# A minibinder for N-glycosidase YbiA: review of the interface

Target, N-glycosidase YbiA: MKYTLETTIERFLEKENIQFLYFWGHTVKNEITKSCFSQWFPCPFIKEGITYKTAEHYMMAKKAKLFEDNQTLQDILKSDSPNQAKNLGRKVENFDFSIWDEHKYEIVKEGNLLKFSQNEELKEFLLSTNDTILVEASPYDTIWGVGMLESDKRILNPILWNGVNLLGFALMEVRDLLKEYK

Starting binder, 66 residues: MTKKERKFLARVMALQRELQGHANEILLQYLANKSKGGEKRFRRNMARAFRKHAREVLAALKEFLK

The predicted pose of the binder on its target:
């Protein structure tokens, strides 16, 4: 991983001038906003002839495929909402946490690379964030987000975050990769 | 704090958040799909998460105390 919670805290403790961009929610508006960073943002994309309705669908489909649960894979691809996809992902048969933990970050990074490379407006928005640290201000997700809302004053201090922010860091790597593909 | 102390603090805080996230995911997955073999997987996954954390914290401590 190119970006981590450890290095973010280290930079903060070194008194570096860090800029954060906090995002939460997947509301679609007339213009592209930071809500497009959500795994649940409705943005279909294609890999190998398969359409994934959201980045969440992609992550859960890859999880089902990794553990050879073909029935759950098909159910995920048919599901109408990212919430259904997430719930199906929790029911994947033959699940081994250690194997999932080893692959989950790269799966999410790949899904977001497809999403942002296949939608020019989203790509331009992501690139416009420059060098900011992208932070998922989810009050619920302590793996992909930081386990607190943007309105929580403690969010300004990464030492106090209640989560790892893997989605924010994956998006920053996607941003770097897309700068190379101008 | 010294640079060495800041690095140690950053590492330990990151490891703590990682364990918290892993334990939550393991628990939520067990609760979503309670099967007879699910309890054994839950116990195994949780034990592995805590052992991994302990190894990583002890490695960080060893480096800090050099």
């Amino acid at each position: 991983m190119k970006y981590t919670l450890e290095t973010t805290i280290e930079r903060f403790l070194e008194k570096e001038n860090i800029q954060f961009l906090y995002f939460w929610g997947h509301t679609v508006k007339n213009e592209i906003t930071k809500s497009c960073f959500s795994q649940w943002f409705p943005c279909p994309f294609i890999k190998e002839g398969i359409t994934y309705k959201t980045a969440e669908h992609y992550m859960m489909a890859k999880k089902a495929k990794l553990f050879e649960d073909n029935q759950t894979l098909q159910d995920i691809l048919k599901s109408d909402s990212p919430n259904q996809a997430k719930n199906l992902g929790r029911k994947v048969e033959n699940f081994d946490f250690s194997i999932w933990d080893e692959h989950k970050y790269e799966i999410v990074k790949e899904g977001n690379l497809l999403k942002f490379s296949q939608n020019e407006e989203l790509k331009e928005f992501l690139l416009s964030t420059n060098d900011t640290i992208l932070v998922e201000a989810s009050p619920y997700d302590t793996i992909w987000g930081v386990g607190m809302l943007e309105s929580d004053k403690r969010i300004l201090n990464p030492i106090l975050w209640n989560g790892v922010n893997l989605l924010g860091f994956a998006l920053m790597e996607v941003r770097d990769l897309l700068k190379e593909y101008k | 704090m010294t640079k060495k102390e800041r690095k140690f603090l950053a590492r330990v805080m990151a490891l703590q958040r990682e364990l918290q996230g892993h334990a939550n995911e393991i628990l939520l997955q067990y609760l979503a799909n309670k099967s007879k073999g699910g309890e054994k997987r839950f116990r195994r996954n949780m034990a592995r998460a805590f052992r991994k954390h302990a190894r990583e914290v002890l490695a960080a401590l060893k480096e800090f105390l050099k």

The binder has two helices, and the first runs along most of the site. Its early turns meet a target helix bearing L5, I9 and L13 alongside the acidic E6, E10 and E14. Its later turns cross target F97, W100, D101 and K104 and reach R90. The second helix lies by target D96 and F97.

All structures and binding effects here are computed, and however plausible, none has been measured. Mutations always refer to the binder, and each step is compared with the baseline, the best design up to that point.

## 1. R11H + A14E

R11H + A14E is predicted to impair binding severely. In the first helix, binder R11 forms a salt bridge with target E6, which histidine reduces to a hydrogen bond. The glutamate replacing A14 hydrogen-bonds to the backbone of target L5 and E6, but brings its negative charge close to E6. Both mutations plausibly worsen the charge match, and neither is kept.

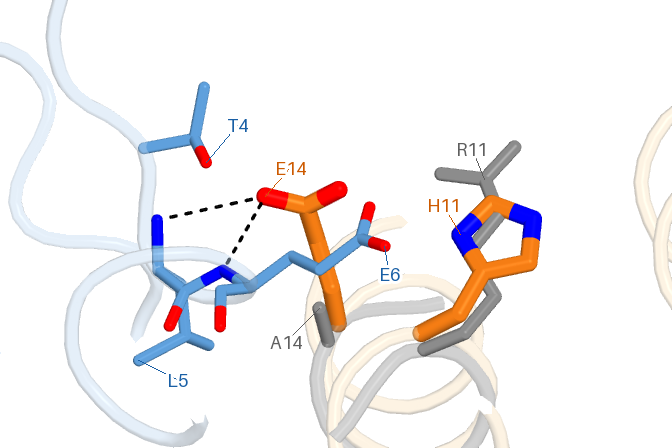
R11H and A14E beside target T4, L5 and E6, with old side chains gray, new ones orange and target residues blue. In every panel, a dashed line is a polar contact in that particular model; the discussion ignores those that don't recur across predictions.

## 2. Q29A + N45Y

With Q29A + N45Y, predicted affinity decreases. Binder Q29, late in the first helix, lies against target R90 and F95 and hydrogen-bonds to the R90 backbone, whereas alanine makes no lasting contact. On the second helix, tyrosine keeps N45's contact with target F97 and adds D96. Losing the glutamine is a likely cost, though the pair does not isolate it.

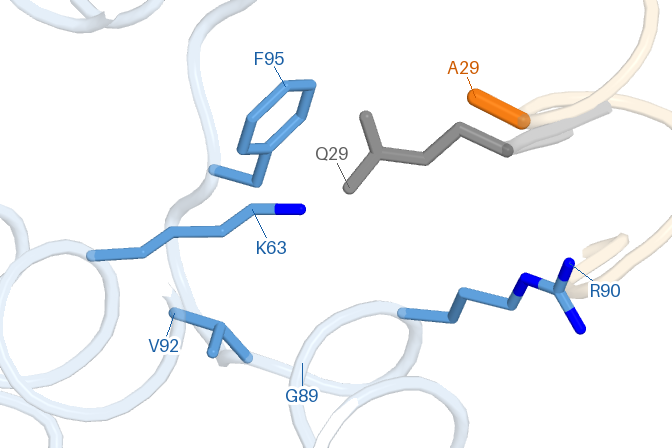
Q29A with target K63, G89, R90, V92 and F95.

## 3. E25H + I26V

E25H + I26V is expected to reduce affinity sharply. Binder E25 hydrogen-bonds to target W100 and pairs with K104. Histidine gives up both interactions and sits against target F95, F97, W100 and I143. Valine at binder position 26 still touches target F97. The ring may fit poorly here, or the shorter valine may cover F97 less well.

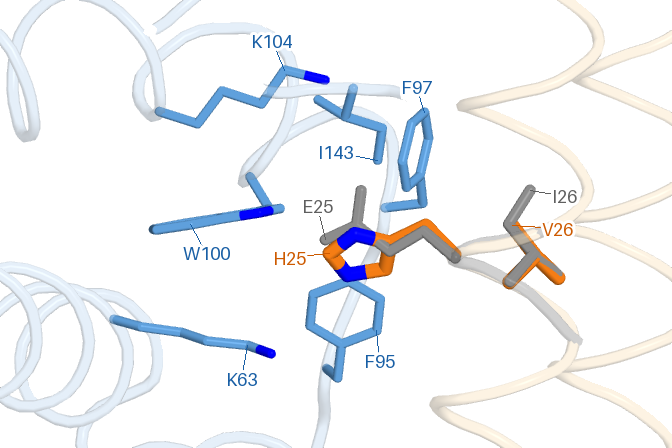
E25H and I26V among target K63, F95, F97, W100, K104 and I143.

## 4. H22F

H22F leaves predicted affinity essentially unchanged. Binder H22, midway along the first helix, rests against target F97 and D101 and hydrogen-bonds to the latter. Phenylalanine keeps both neighbors without the bond, suggesting that the bond is dispensable or compensated. The starting design remains the baseline.

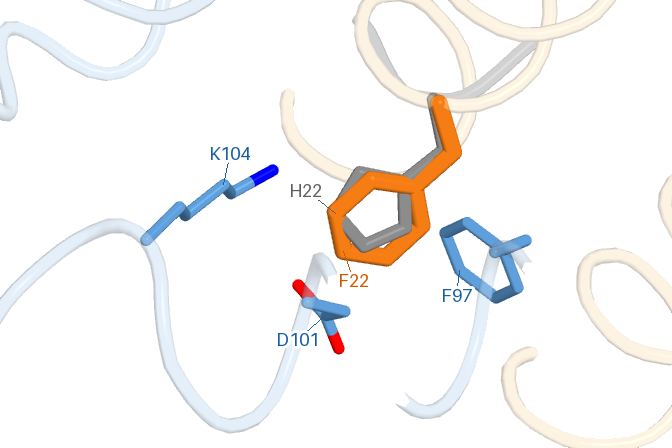
H22F near target F97, D101 and K104.

## 5. M1F + R6Y

The M1F + R6Y variant is expected to be a much weaker binder. Binder M1 and R6 both touch target L13, and R6 also forms a salt bridge with target E14. Phenylalanine at the terminus finds no stable partner, and tyrosine retains only L13. Binder L9 and A10 lose contacts too, so this end of the helix appears to loosen.

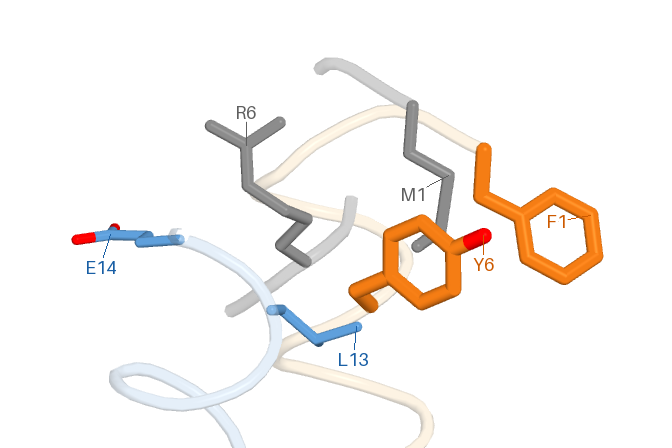
M1F and R6Y with target L13 and E14.

## 6. R11Y + M13W

For R11Y + M13W, the predicted effect is strongly negative. Tyrosine stays against target E6 but cannot replace the arginine's salt bridge. Binder M13 touches target I159, and tryptophan reaches I9 as well, while binder L9 loses target L13. The missing charge, the added bulk or both could be responsible.

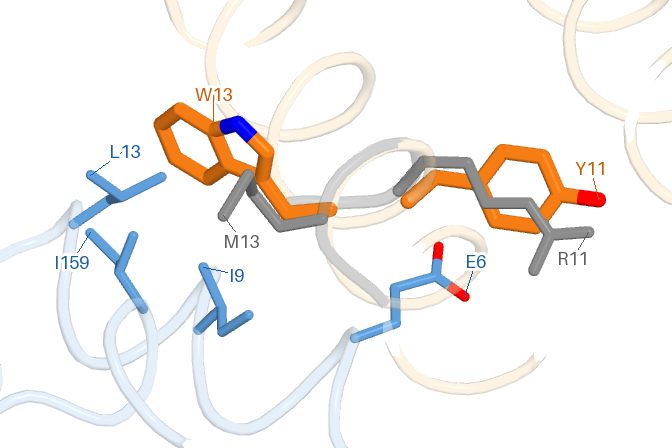
R11Y and M13W near target E6, I9, L13 and I159.

## 7. R6L

R6L alone decreases predicted affinity. Leucine preserves the contact with target L13 but loses E14 and its salt bridge. Arginine probably suits this spot because its long aliphatic stem can lie on the leucine while its charged tip reaches the glutamate.

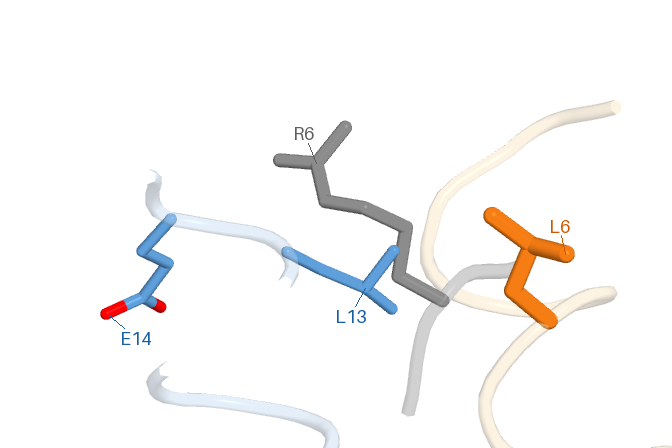
R6L beside target L13 and E14.

## 8. M13V + H22D

M13V + H22D is expected to enhance affinity. Valine keeps the methionine's contact with target I159 and adds I9, so a compact hydrophobic group seems sufficient here. Aspartate still touches target F97 but trades a hydrogen bond to D101 for a nearby like charge. Binder R48 also loses its salt bridge to target D96. These contacts do not readily explain the gain, and neither mutation can claim it alone. Both enter the baseline.

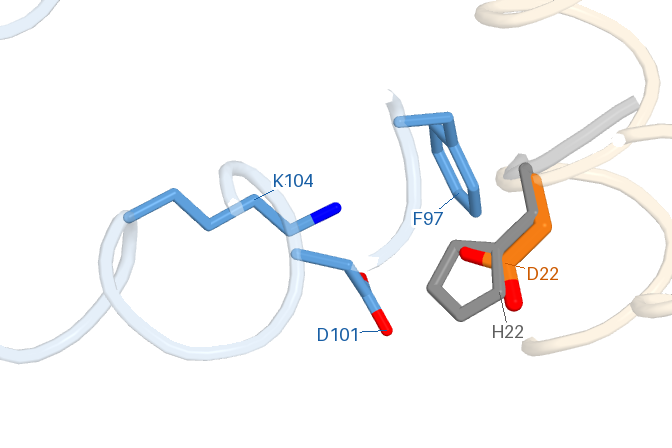
H22D with target F97, D101 and K104.

## 9. R11W + Q29N

Predicted affinity falls with R11W + Q29N. Tryptophan touches target E6 without the salt bridge, like the earlier replacements of binder R11. Asparagine, one carbon shorter than glutamine, keeps target F95 but no longer reaches R90. Charge at one position and reach at the other may both matter.

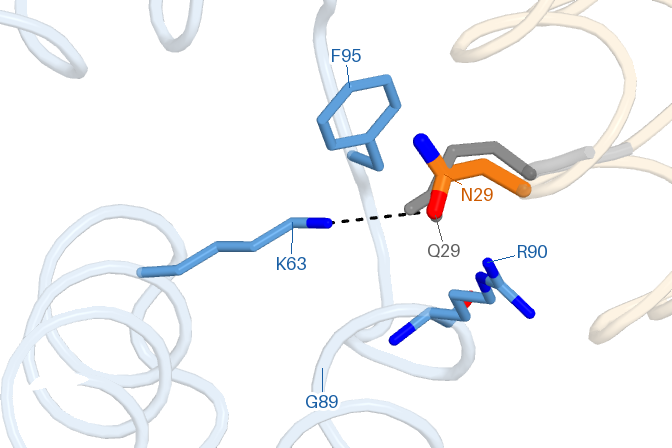
Q29N near target K63, G89, R90 and F95.

## 10. A10W

A10W is predicted to impair binding. Binder A10 nestles against target E6, I9 and E10. Tryptophan leaves E10 and extends to L13 and I159, while binder R6 loses its close fit against target L13 and E14, and binder V13 loses target I9. The large ring seems to gain its contacts by displacing its neighbors.

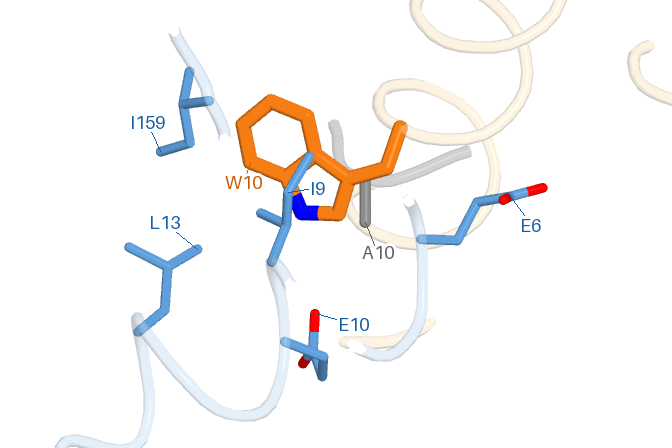
A10W among target E6, I9, E10, L13 and I159.

## 11. R6L + E25S

The predicted effect of R6L + E25S is negative. Leucine again loses the salt bridge to target E14. Serine gives up the bonds to target W100 and K104 and only grazes F97 and I143. Since R6L was unfavorable by itself, the decline need not come from the serine.

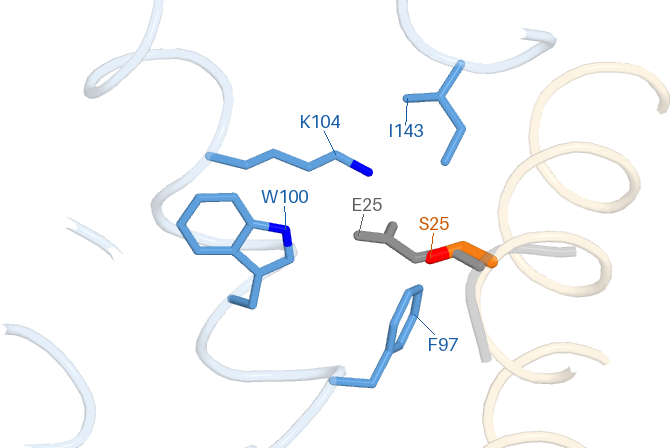
E25S with target F97, W100, K104 and I143.

## 12. E25A + L28A

E25A + L28A has no appreciable effect on predicted affinity, and the baseline stands. Alanine at binder position 25 loses the bonds to target W100 and K104, and position 28 loses a marginal contact with target R90. The glutamate's interactions therefore look less important than the structure suggests. If E25H contributed to the loss in step 3, its bulk is a likelier cause than the missing charge.

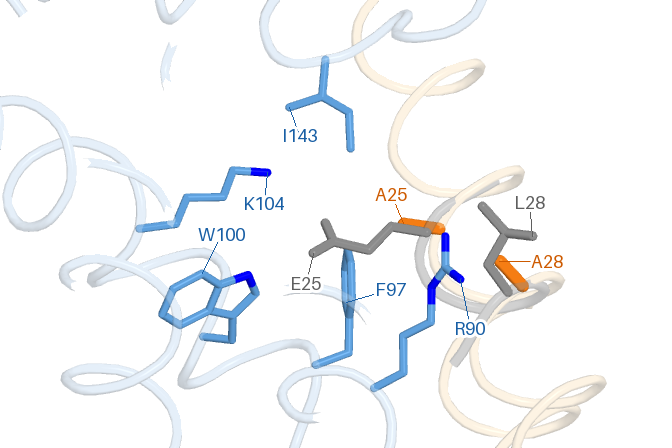
E25A and L28A near target R90, F97, W100, K104 and I143.

## 13. Q16E + A32G

Predicted affinity increases with Q16E + A32G. Binder position 16 has no persistent target contact before or after. Near the end of the first helix, A32 rests on target R90, whereas glycine just brushes R90 and K91. Binder Q29 and N33 gain hydrogen bonds to the backbone of target G89 and K91, respectively. Removing the methyl may let this end settle closer, although an indirect effect of the new charge is possible. Both mutations are carried forward.

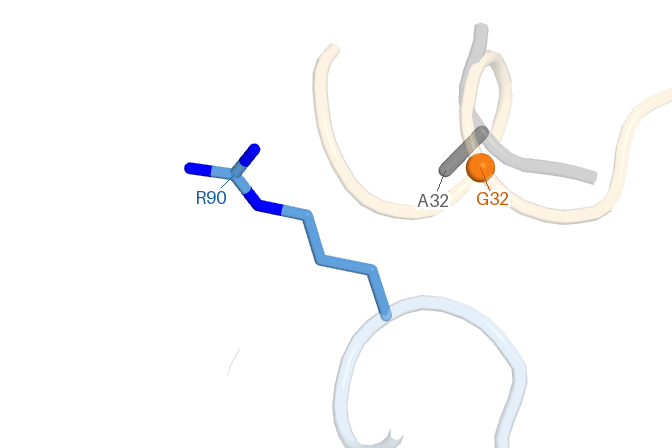
A32G beside target R90.

## 14. A10K + N33R

A10K + N33R is expected to weaken binding greatly. Lysine forms a salt bridge with target E10, and arginine, in the loop after the first helix, forms one with target E93. However, the bond from binder N33 to the target K91 backbone disappears, as do the bond from binder R17 to the target I159 backbone and binder M1's contact with target L13. As with tryptophan, a long side chain at position 10 may disturb the fit, though N33R could share the cost.

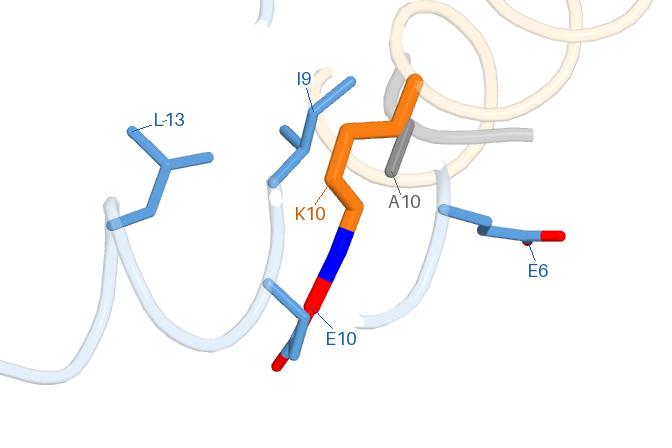
A10K with target E6, I9, E10 and L13.

## 15. E25I + Q29Y

E25I + Q29Y produces a large drop in predicted affinity. Isoleucine touches target F97 and I143 but makes no polar bonds. Tyrosine keeps Q29's hydrogen bond to target K63 and its contact with F95, but loses the backbone bonds to G89 and R90. Binder N33 also lets go of target K91. Given the tolerance for E25A, the broken backbone network or crowding by isoleucine is the more plausible explanation.

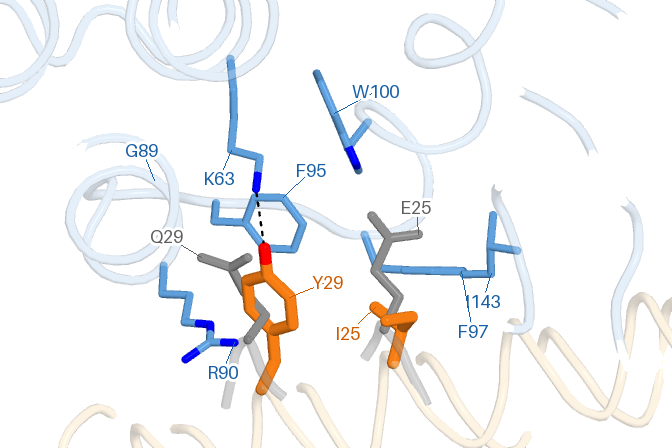
E25I and Q29Y among target K63, G89, R90, F95, F97, W100 and I143.

## 16. R48Q

R48Q is predicted to improve binding. In this baseline, binder R48 on the second helix makes only glancing contact with target D96 and S98. Glutamine hydrogen-bonds to both side chains and to the S98 backbone, so the shorter, neutral amide appears the better match. Binder D22 also gains a salt bridge with target K104. The mutation joins the baseline.

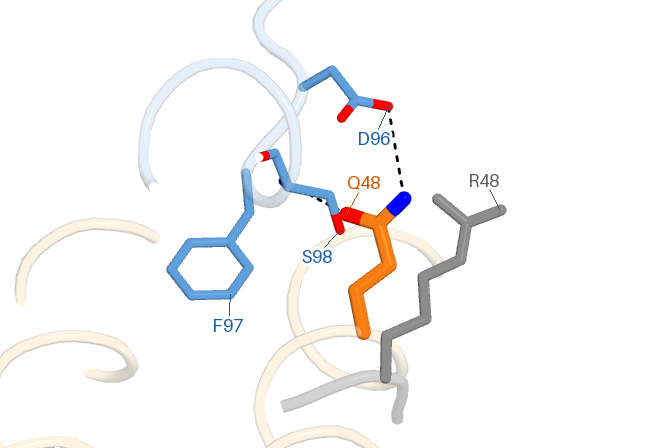
R48Q beside target D96, F97 and S98.

## 17. D22V + N45L

With D22V + N45L, the design is expected to be a far weaker binder. Valine keeps target F97 and removes the like charge near D101, but forfeits the salt bridge to K104. Leucine also keeps F97, yet cannot make the hydrogen bonds from binder N45 to the backbone of target F95 and F97. Binder Q29 loses its bonds to target K63 and G89 as well. Position 22 tolerated phenylalanine earlier, which casts suspicion on N45L, but that was on a different baseline. Neither mutation is kept.

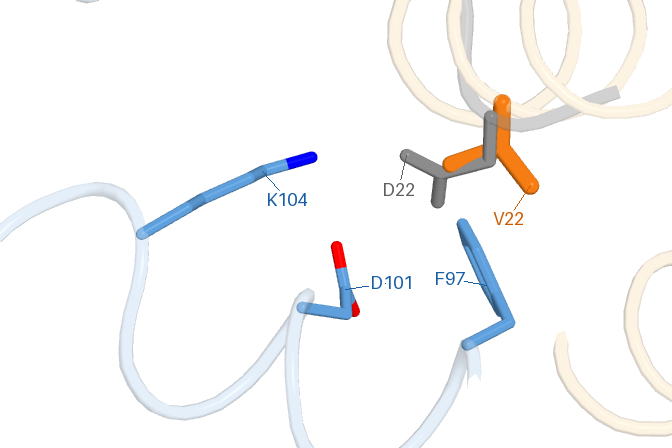
D22V near target F97, D101 and K104.

## The final design

The best design is the baseline from step 16, carrying M13V + Q16E + H22D + A32G + R48Q. Its predicted affinity is far higher than that of the starting binder, and its interface is modelled with confidence.

Final sequence: MTKKERKFLARVVALERELQGDANEILLQYLGNKSKGGEKRFRRNMAQAFRKHAREVLAALKEFLK

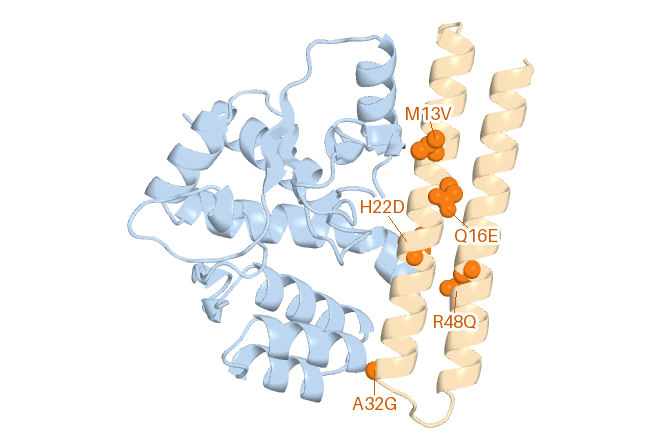
The final complex, with the target pale blue, the binder pale orange and side chains that differ from the start as orange spheres.

## What this target wants

Against the target's acidic helix, the predictions favor arginine at binder position 6, facing E14, and probably at 11, facing E6. Between and around them they favor compact residues: alanine at 10 and, on evidence from paired mutations, valine at 13 and alanine at 14. Binder R17 and Q20 hold the target backbone at I159, W161 and N162, but were never varied.

Along target G89 to S98, the predictions favor neutral amides of suitable length, many of them bonding to backbone. Q48 has the clearest support, while replacements of Q29, N33 and N45 fared poorly but always came in pairs. Glycine at 32 may help this network form. Binder D22 and E25 pair with target K104, though position 22 also accepts an aromatic ring and position 25 accepts alanine.

The predictions argue against bulk at binder position 10, and more tentatively at 13 and 25, against an acid beside target E6, and against trading backbone hydrogen bonds for hydrophobic contact. Even a new salt bridge is not expected to help if the surrounding fit suffers for it.